A minibinder for the helix face of a response regulator domain: design review

This site asks a small protein to satisfy two opposed demands at once. The target offers a helix face where greasy side chains lie among positively charged ones, so a binder needs nonpolar surface for the first and acidic or polar groups for the second, within a few turns of helix. The target is a response regulatory domain-containing protein from an unclassified Elusimicrobiota bacterium, and the binder is a 66-residue helical minibinder. Everything said here about structure or binding was computed by models, not measured at the bench, and should not be taken as experimental fact.

Target sequence: MGKKPLRILAIDDNLNCLRVAAKYLTLVGGHLVDVASSGTEGLKKAFELRPDLILLDMIMPDMNGLEVMDGLYTNADTREIPVIVVTGARVSESDYAVLKAKTNFMQLEEKPADFKKLLKTIEIII

Starting binder sequence: SDEEDERILAGLAYRYGKDRVAEYIEEGRSDPMFMWLFLAYLVAVDDGDAEQIEYYRRALEDYAAQ

A model of the two together, with the target as the first chain:
């Protein structure tokens, strides 16, 4: 196999989006996917699992994507984990600047995700 | 790679049926919305959720008819 399996953590409060993404990345991409349905759960799992990559939704009710990014970045055990942010809304210039200030922020993708493109992006980054 | 893609498709075909998977995956590779609906259908199948299976089956048919 020319690509090694990655452990991916997907953080999104929309269960349909989470499960569809996990299915694609597992069955088509050959990766191991863990899911978290809230920002709080996502931070806990990022620390416990030390995934190779995090897919992070911007809009979540308990802790939005910027808050999750801050939590990941301020913890030495998780600050180097690459993060791809996936959003259904336009990100303001100020929010984008906050993301770009963090060296583990890799890319911003739109929803609904183009999973073929997302998989190619993952292969390039990692 | 083509070998890796074939292995993945074979696994899907074994679990969900060759004809069902091949047709839908081929269409979905160039159409992100179709792919999303097909994957949602597969999630419903994994759950054994008859209402969601029928819902996404109809959604796939309606989308393909456009």

On the target, V20, Y24, L27, V28 and F115 supply the nonpolar surface, while R19, K23 and K116 supply positive charge. N16 and C17 extend the site at one end, and M1 and D114 lie in nearby loops. The model could not settle on a placement for the starting binder, so its contacts are unknown. Each design below was built on the incumbent, the best so far, and its mutations were carried forward only if it was predicted to do better.

The first design changed L to F at position 39, on the binder's third helix, and A to P at position 50, on its fourth. What either old residue touched could not be said. Should these two mutations be made, the model expected recognition of the target to improve, and the design became the incumbent. F39 now lay against the target's K23, Y24 and V28, while P50 had no lasting contact. The broad aromatic ring probably suits this mixed surface, though the two mutations were not separated.

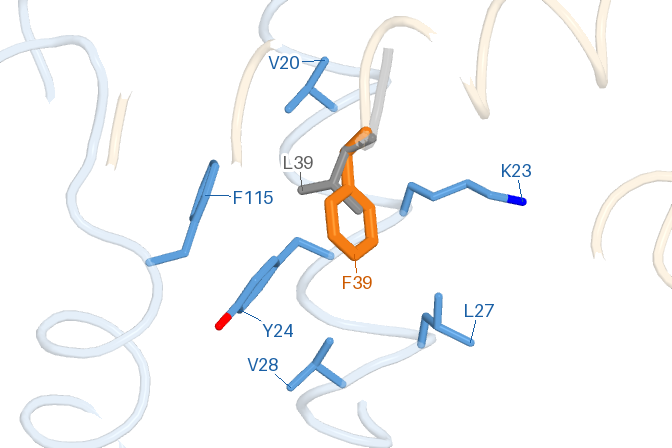
L39F in close-up, with the old side chain in gray, the new one in orange and the target's residues, including K23, Y24 and V28, in blue. In every panel, a dashed line is a polar contact in that particular model; some don't hold up in repeat predictions, and the text doesn't count them.

The next design combined D to E at position 5 on helix 1 with W to Y at position 36 and A to S at position 40, both on helix 3. D5 had touched nothing steadily, W36 had covered the target's N16, C17, V20 and P112, and A40 had only grazed V20. Following these mutations, predicted binding to the target was enhanced, and all three were carried forward. Y36 gave up P112 but kept C17 and V20 and hydrogen-bonded to N16, as did S40. Polar groups facing a polar asparagine are a likely reason. E5 still made no steady contact.

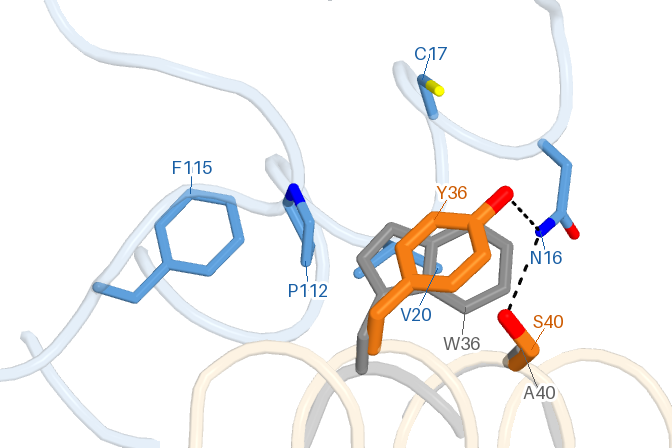
W36Y and A40S beside the target's N16, C17 and V20.

Four mutations came together in the following design: R to L at position 15, M to W at 33, F to L at 39 and D to K at 47. In the incumbent, R15 sat uncomfortably near the target's K23, M33 rested on P112, F39 covered V20, K23 and Y24, and D47 formed a salt bridge with R19. What this variant was predicted to do to binding, relative to the incumbent, was reduce it severely, so the incumbent stayed. The model found no reliable placement, leaving no new contacts to read. Lysine at 47 would put like charge opposite R19, which may have contributed.

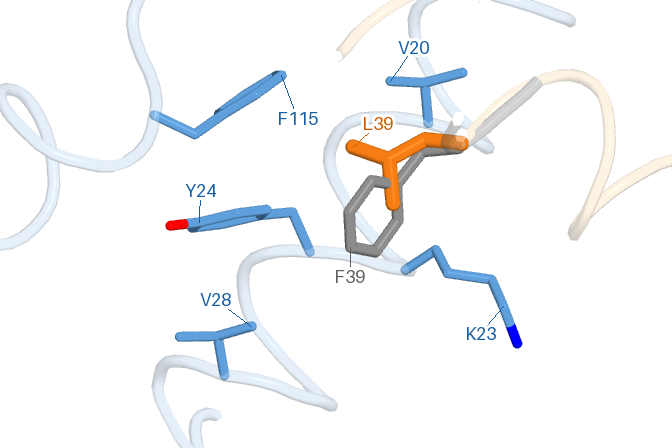
F39L with the target's V20, K23 and Y24.

Another design made Y16M on helix 1 together with M33F, F39M and D46Q on helix 3. Y16 had hydrogen-bonded to the target's K23, and D46 had formed a salt bridge with the same lysine; M33 touched P112, and F39 covered V20, K23 and Y24. Should these mutations be made, recognition of the target was expected to deteriorate badly, and the incumbent was kept. No dependable pose emerged. Glutamine has no charge to offer K23, so the lost salt bridge is one plausible cause among four mutations.

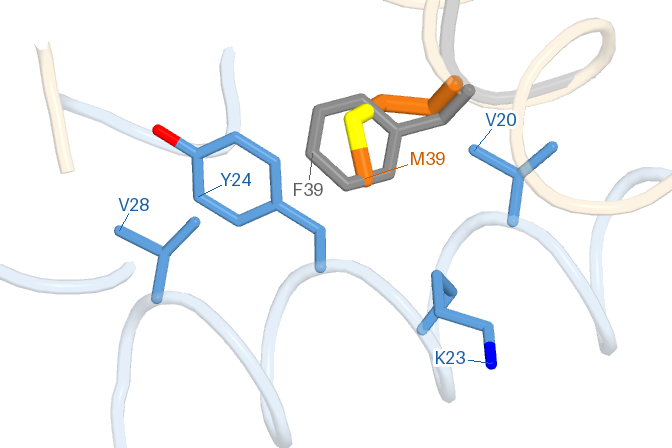
F39M with the target's V20, K23, Y24 and V28.

Position 39 changed again, from F to E, alongside R29Y in a loop and M33D. R29 had no steady contact, M33 met the target's P112, and F39 lay over V20, K23 and Y24. Following these mutations, predicted binding to the target was greatly reduced, and none was adopted. The variant had no trustworthy pose. Glutamate might have been drawn to K23, but it offers V20 and Y24 a charge in place of an aromatic ring, a likely poor exchange.

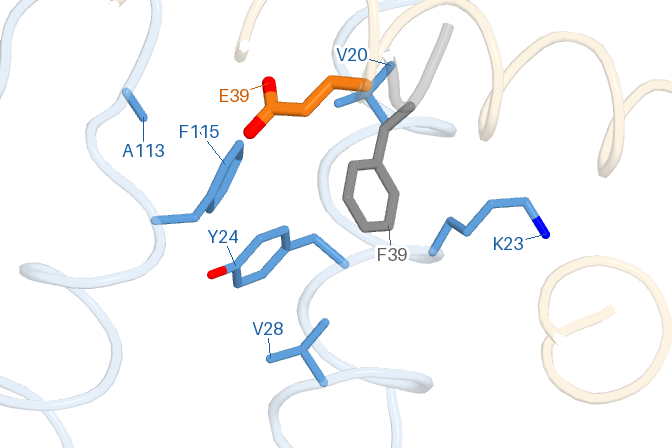
F39E, laid onto the earlier design's pose, near the target's V20, K23 and Y24.

In the design with I8Y, M33Y and Y36V, the first mutation fell on helix 1 and the others on helix 3. I8 had nestled against the target's V28, M33 against P112, and Y36 against C17 and V20 while hydrogen-bonding to N16. What the variant was predicted to do to binding, relative to the incumbent, was weaken it drastically; the incumbent stood. Its contacts could not be resolved. Valine at 36 has neither an aromatic ring nor a polar group for N16, which may explain part of the loss.

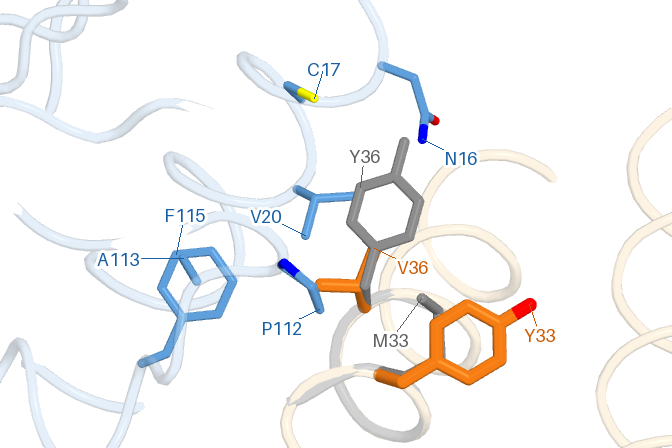
Y36V and M33Y with the target's N16, C17, V20 and P112.

A design with E6L, E23R, S30I and M35R spread its mutations over helix 1, helix 2, a loop and helix 3. E6 and E23 had touched nothing steadily, S30 had only brushed the target's K116, and M35 had lain against Y24. Should these mutations be made, the model expected recognition of the target to improve, and the design became the incumbent. R35 now covered K116 despite their like charges, while L6, R23 and I30 had no steady contact. Elsewhere, D2 formed a salt bridge with K116, and E5 hydrogen-bonded to Y24 and touched V28. R15 and Y16 no longer reached K23, and P32 lost P112. The new acid-to-lysine pairing is a plausible benefit, but no single mutation can claim it.

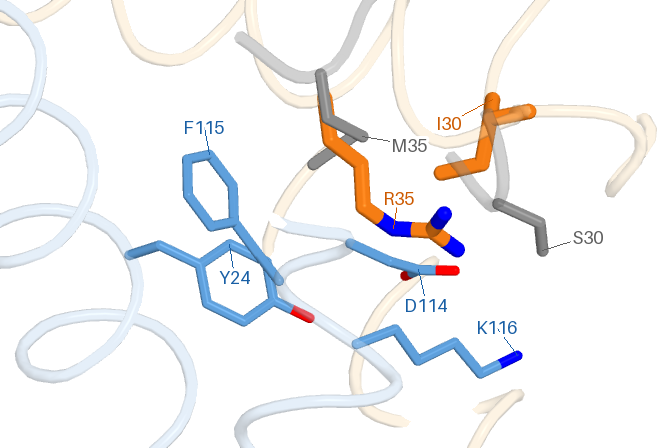
M35R and S30I near the target's Y24, D114 and K116.

Against that incumbent came I8V, R35Q, Y36E and D46N. I8 touched the target's V28, R35 covered K116, Y36 rested on V20, and D46 held a salt bridge with K23. Following these mutations, predicted binding to the target was strongly reduced, and the incumbent was retained. The model gave no firm placement. Asparagine cannot supply D46's charge to K23, and glutamate at 36 is a poor match for V20; either could have hurt.

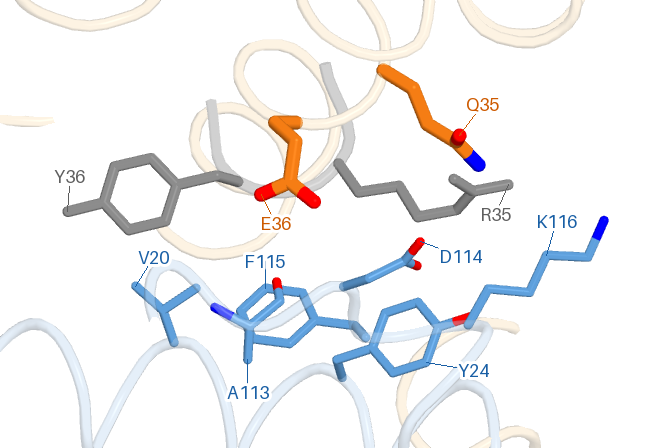
Y36E and R35Q, laid onto the earlier design's pose, near the target's V20, Y24 and K116.

Three tyrosines changed in the design with Y14R and Y16H on helix 1 and Y56H on helix 4. None of them had a steady contact with the target. What the variant was predicted to do to binding, relative to the incumbent, was improve it, so all three mutations were carried forward. The new residues did not touch the target either. The one contact gained was elsewhere, between the binder's L12 and the target's L27. That adds a greasy pairing, but the contacts do not show how these mutations produced it.

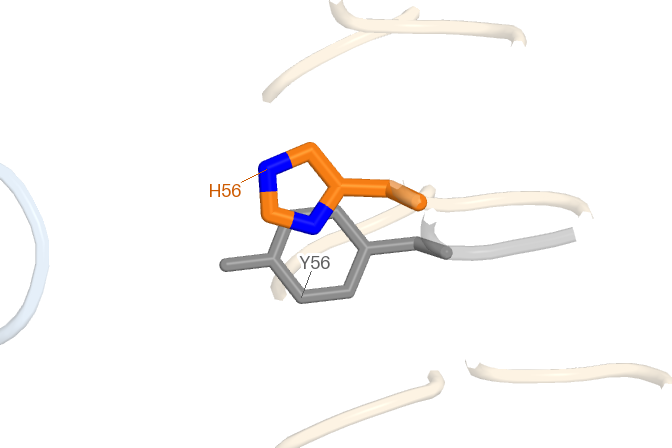
Y56H on the binder's fourth helix, with no target residue close enough to be drawn.

E5S, R35D and L37M were then combined. E5 had hydrogen-bonded to the target's Y24 and touched V28, R35 had covered Y24 and K116, and L37 had no steady contact. Should these mutations be made, recognition of the target was expected to continue essentially unaltered, and the incumbent stayed. S5 only skimmed V28, D35 kept Y24, and M37 remained out of contact. P32 and M33 gained P112 and Y36 gained C17, while F39 lost L27 and V43 lost K23. Losses and gains may simply have offset one another.

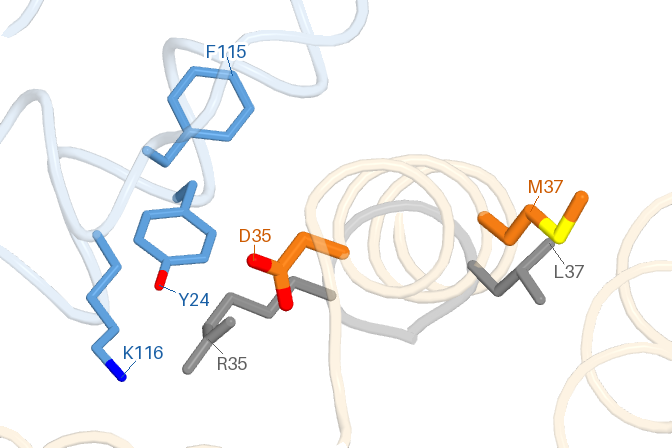
R35D and L37M with the target's Y24, F115 and K116.

The design with E5A, Y36D and D47E altered three residues that all had partners. E5 met the target's Y24 and V28, Y36 hydrogen-bonded to N16 and covered V20, and D47 formed a salt bridge with R19. Following these mutations, predicted binding to the target was sharply reduced, and the incumbent was unchanged. No convincing pose was found. D47E preserves the negative charge, so the loss of tyrosine's aromatic surface at 36 seems a likelier problem, though this is unproven.

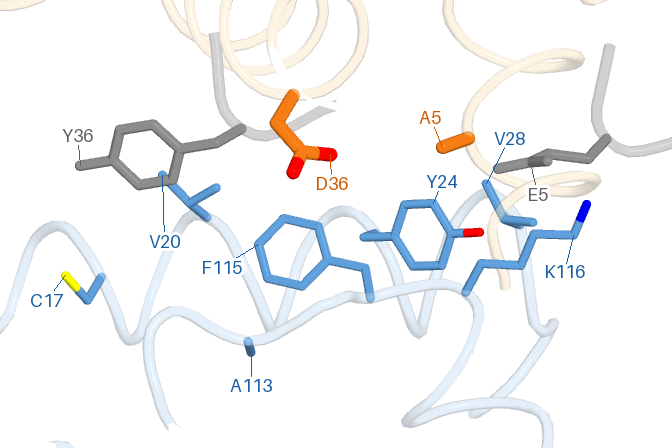
Y36D and E5A, laid onto the earlier design's pose, near the target's V20, Y24 and V28.

Next came E5Y, L42Y and V43F, each a larger side chain than the one it replaced. E5 had engaged the target's Y24 and V28, L42 had covered K23, and V43 had lain against R19, V20 and K23. What the variant was predicted to do to binding, relative to the incumbent, was diminish it severely, and the mutations were dropped. The model could not place it with confidence. The added bulk may not have fitted a surface these residues already filled.

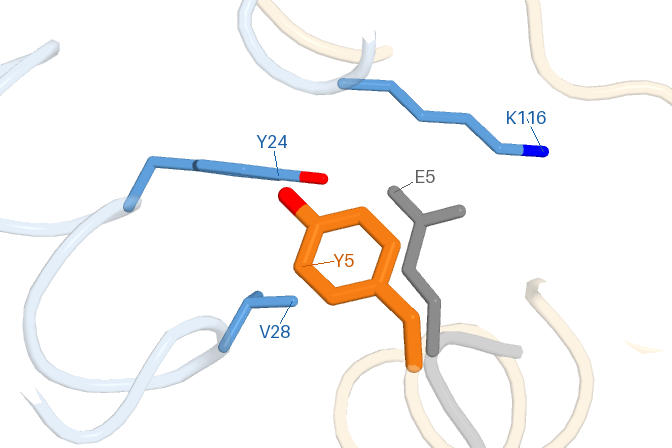
E5Y, laid onto the earlier design's pose, with the target's Y24, V28 and K116.

R35L, F39A, S40V and V43A all fell on helix 3. R35 had covered the target's Y24 and K116, F39 had spanned K23, Y24 and L27, S40 had lightly met N16 and V20, and V43 had touched R19, V20 and K23. Should these mutations be made, recognition of the target was expected to deteriorate greatly, so the incumbent remained. Its pose was unresolved. Alanine at 39 and 43 removes much nonpolar surface, a probable contributor.

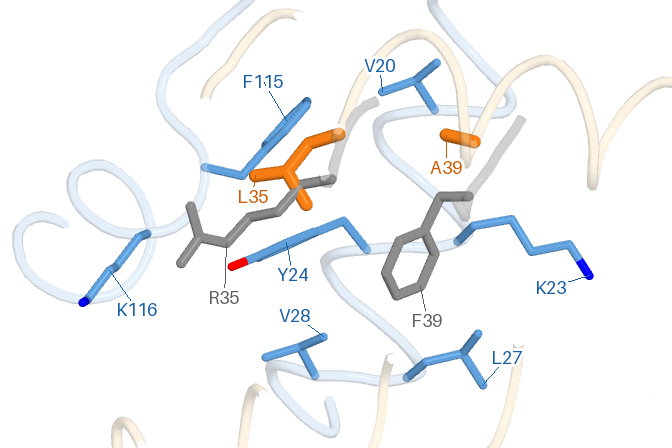
F39A and R35L with the target's K23, Y24, L27 and K116.

Only two mutations made up the design with I8L and D46M. I8 had rested on the target's V28, and D46 had formed a salt bridge with K23. Following them, predicted binding to the target was reduced, plainly though not drastically, and the incumbent held. L8 made only faint contact with L27 and V28, while M46 lay against K23 without a salt bridge. M33 gained P112, Y36 gained C17 and F39 gained V20, but E5 lost V28, L12 lost L27 and L42 lost K23. Methionine's missing charge is a reasonable suspect.

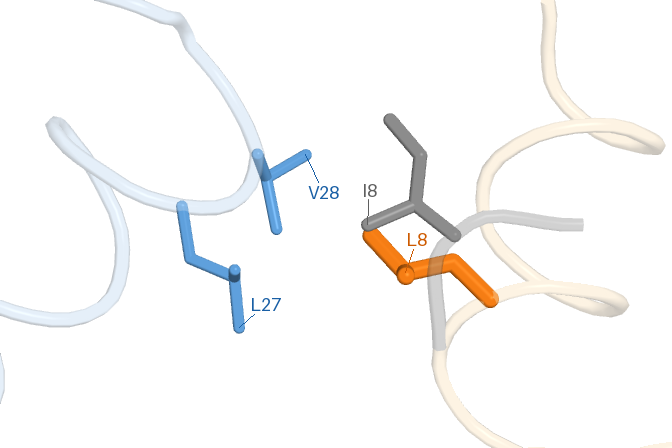
I8L beside the target's L27 and V28.

E5L, F39L and D46Q came together in another design. E5 had hydrogen-bonded to the target's Y24 and touched V28, F39 had covered K23, Y24 and L27, and D46 had formed a salt bridge with K23. What the variant was predicted to do to binding, relative to the incumbent, was cut it heavily, and the incumbent was kept. No usable pose resulted. Two of the binder's acids became uncharged, which probably suits so positive a site poorly.

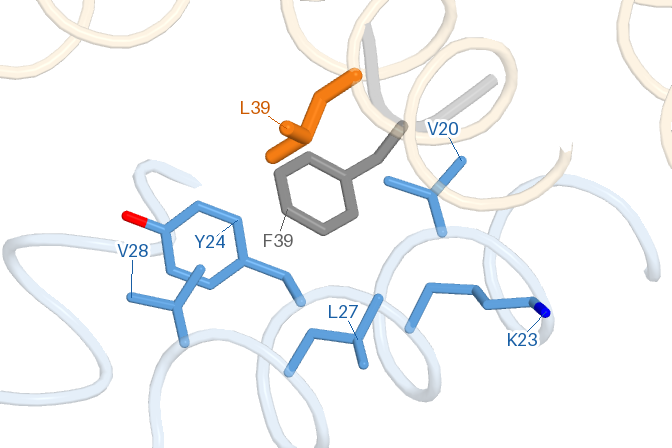
F39L with the target's K23, Y24 and L27.

S1G, at the binder's first residue, was paired with F39Y and L42A on helix 3. S1 had just grazed the target's M1, F39 had lain over K23, Y24 and L27, and L42 had covered K23. Should these mutations be made, recognition of the target was expected to deteriorate markedly, leaving the incumbent in place. The new contacts were not resolved. Tyrosine keeps the aromatic ring at 39, so the nonpolar surface lost at 42 may matter here, but the design cannot settle it.

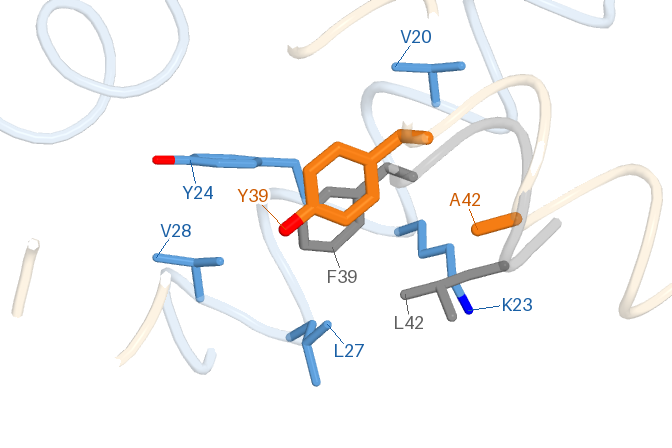
F39Y and L42A with the target's K23, Y24 and L27.

With R35E, F39L and D47N, the changes again sat on helix 3. R35 had covered the target's Y24 and K116, F39 had met K23, Y24 and L27, and D47 had formed a salt bridge with R19. Following these mutations, predicted binding to the target was greatly reduced, and the incumbent was untouched. This variant did have a readable pose. E35 sat near the like-charged D114, L39 reached V20, Y24 and F115, and N47 scarcely met R19. P32 and M33 gained P112 and Y36 gained C17, while L12 lost L27 and V43 lost K23. Weaker charge pairing is the likeliest explanation.

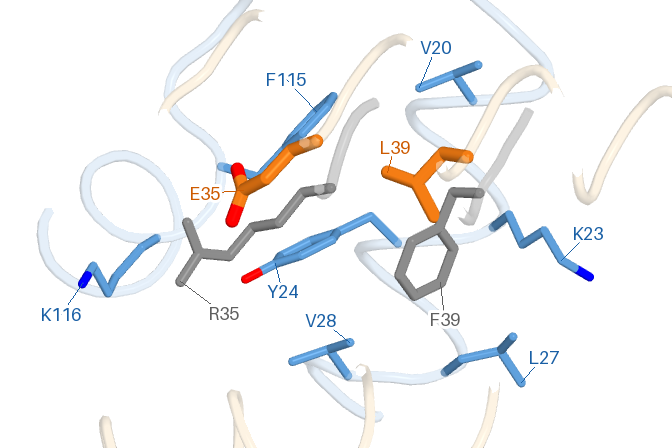
F39L and R35E with the target's Y24, L27, F115 and K116.

A further design joined E5P, Y36F and F39L. E5 had hydrogen-bonded to the target's Y24 and touched V28, Y36 had hydrogen-bonded to N16 and covered V20, and F39 had lain across K23, Y24 and L27. What the variant was predicted to do to binding, relative to the incumbent, was reduce it drastically, and nothing was carried forward. No clear pose was available. Phenylalanine at 36 keeps the ring but lacks tyrosine's hydroxyl, so losing the polar link to N16 may have counted.

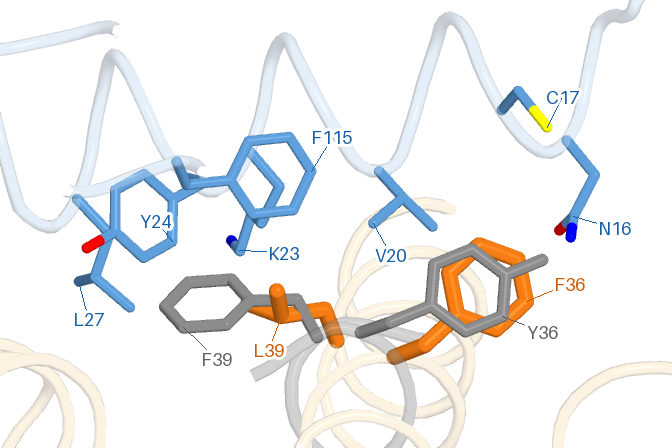
F39L and Y36F with the target's N16, V20, K23 and Y24.

I8M, S40L and L42M put flexible or greasy side chains at three contact positions. I8 had touched the target's V28, S40 had lightly met N16 and V20, and L42 had covered K23. Should these mutations be made, recognition of the target was expected to deteriorate, clearly but not severely, and the incumbent stayed. All three new residues kept their partners, with L40 lying more fully on N16 and V20. M33 gained P112, Y36 gained C17 and F39 gained V20, but F39 and L12 lost L27 and E5 lost V28. Greasy leucine facing polar N16 may be a cost, though the contacts do not fully explain the result.

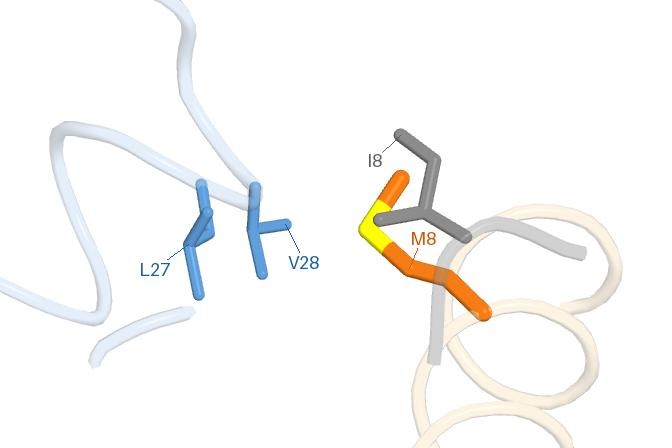
I8M with the target's L27 and V28.

The overall best was therefore the design that introduced Y14R, Y16H and Y56H, with the earlier accepted mutations beneath them. It was predicted to bind far better than the starting design, in a pose the model held with confidence.

Best binder sequence: SDEEELRILAGLARRHGKDRVARYIEEGRIDPMFRYLFFSYLVAVDDGDPEQIEYHRRALEDYAAQ

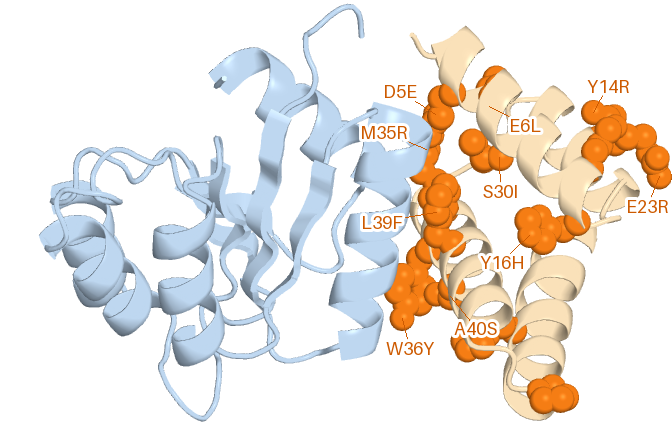
The whole complex, with the target in pale blue, the binder in pale orange and the side chains that differ from the start shown as orange spheres.

For this target, the predictions favor a binder whose third helix carries most of the interface. At position 39 they favor phenylalanine, over the target's K23, Y24 and L27: designs with L, M, E, A or Y there all fell far behind, though always with other mutations present. At 36 they favor tyrosine, which pairs an aromatic ring against V20 with a hydrogen bond to N16; V, E, D and F all appeared in much weaker designs. Compact nonpolar residues seem best at 42 and 43, where both larger and smaller replacements came with losses, and serine at 40 has a better record than V or L.

Acids belong opposite the positive residues: D46 for K23 and D47 for R19. Every design that replaced either one was predicted to be worse, including one with glutamate at 47, so charge alone may not be enough there. D2 facing K116 looks sensible but was never varied. On helix 1, I8 against V28 outperformed designs with Y, V, L or M, and L12 adds contact with L27. E5 appears useful but not strictly required, since a design with serine there held level. R35 is the least settled position: it covers Y24 and K116 despite the like charge, and aspartate came with no loss, whereas Q, L and E came with large ones.

What the predictions advise against is giving up the acids at 46 and 47, trimming the nonpolar surface at 39 and 43, or adding bulk at 42 and 43. Extra contacts with P112 or C17 are also a poor guide, since they appeared in several designs that did no better. Because nearly all these mutations were tried in groups, testing them singly at 39, 36 and 46 would teach the most.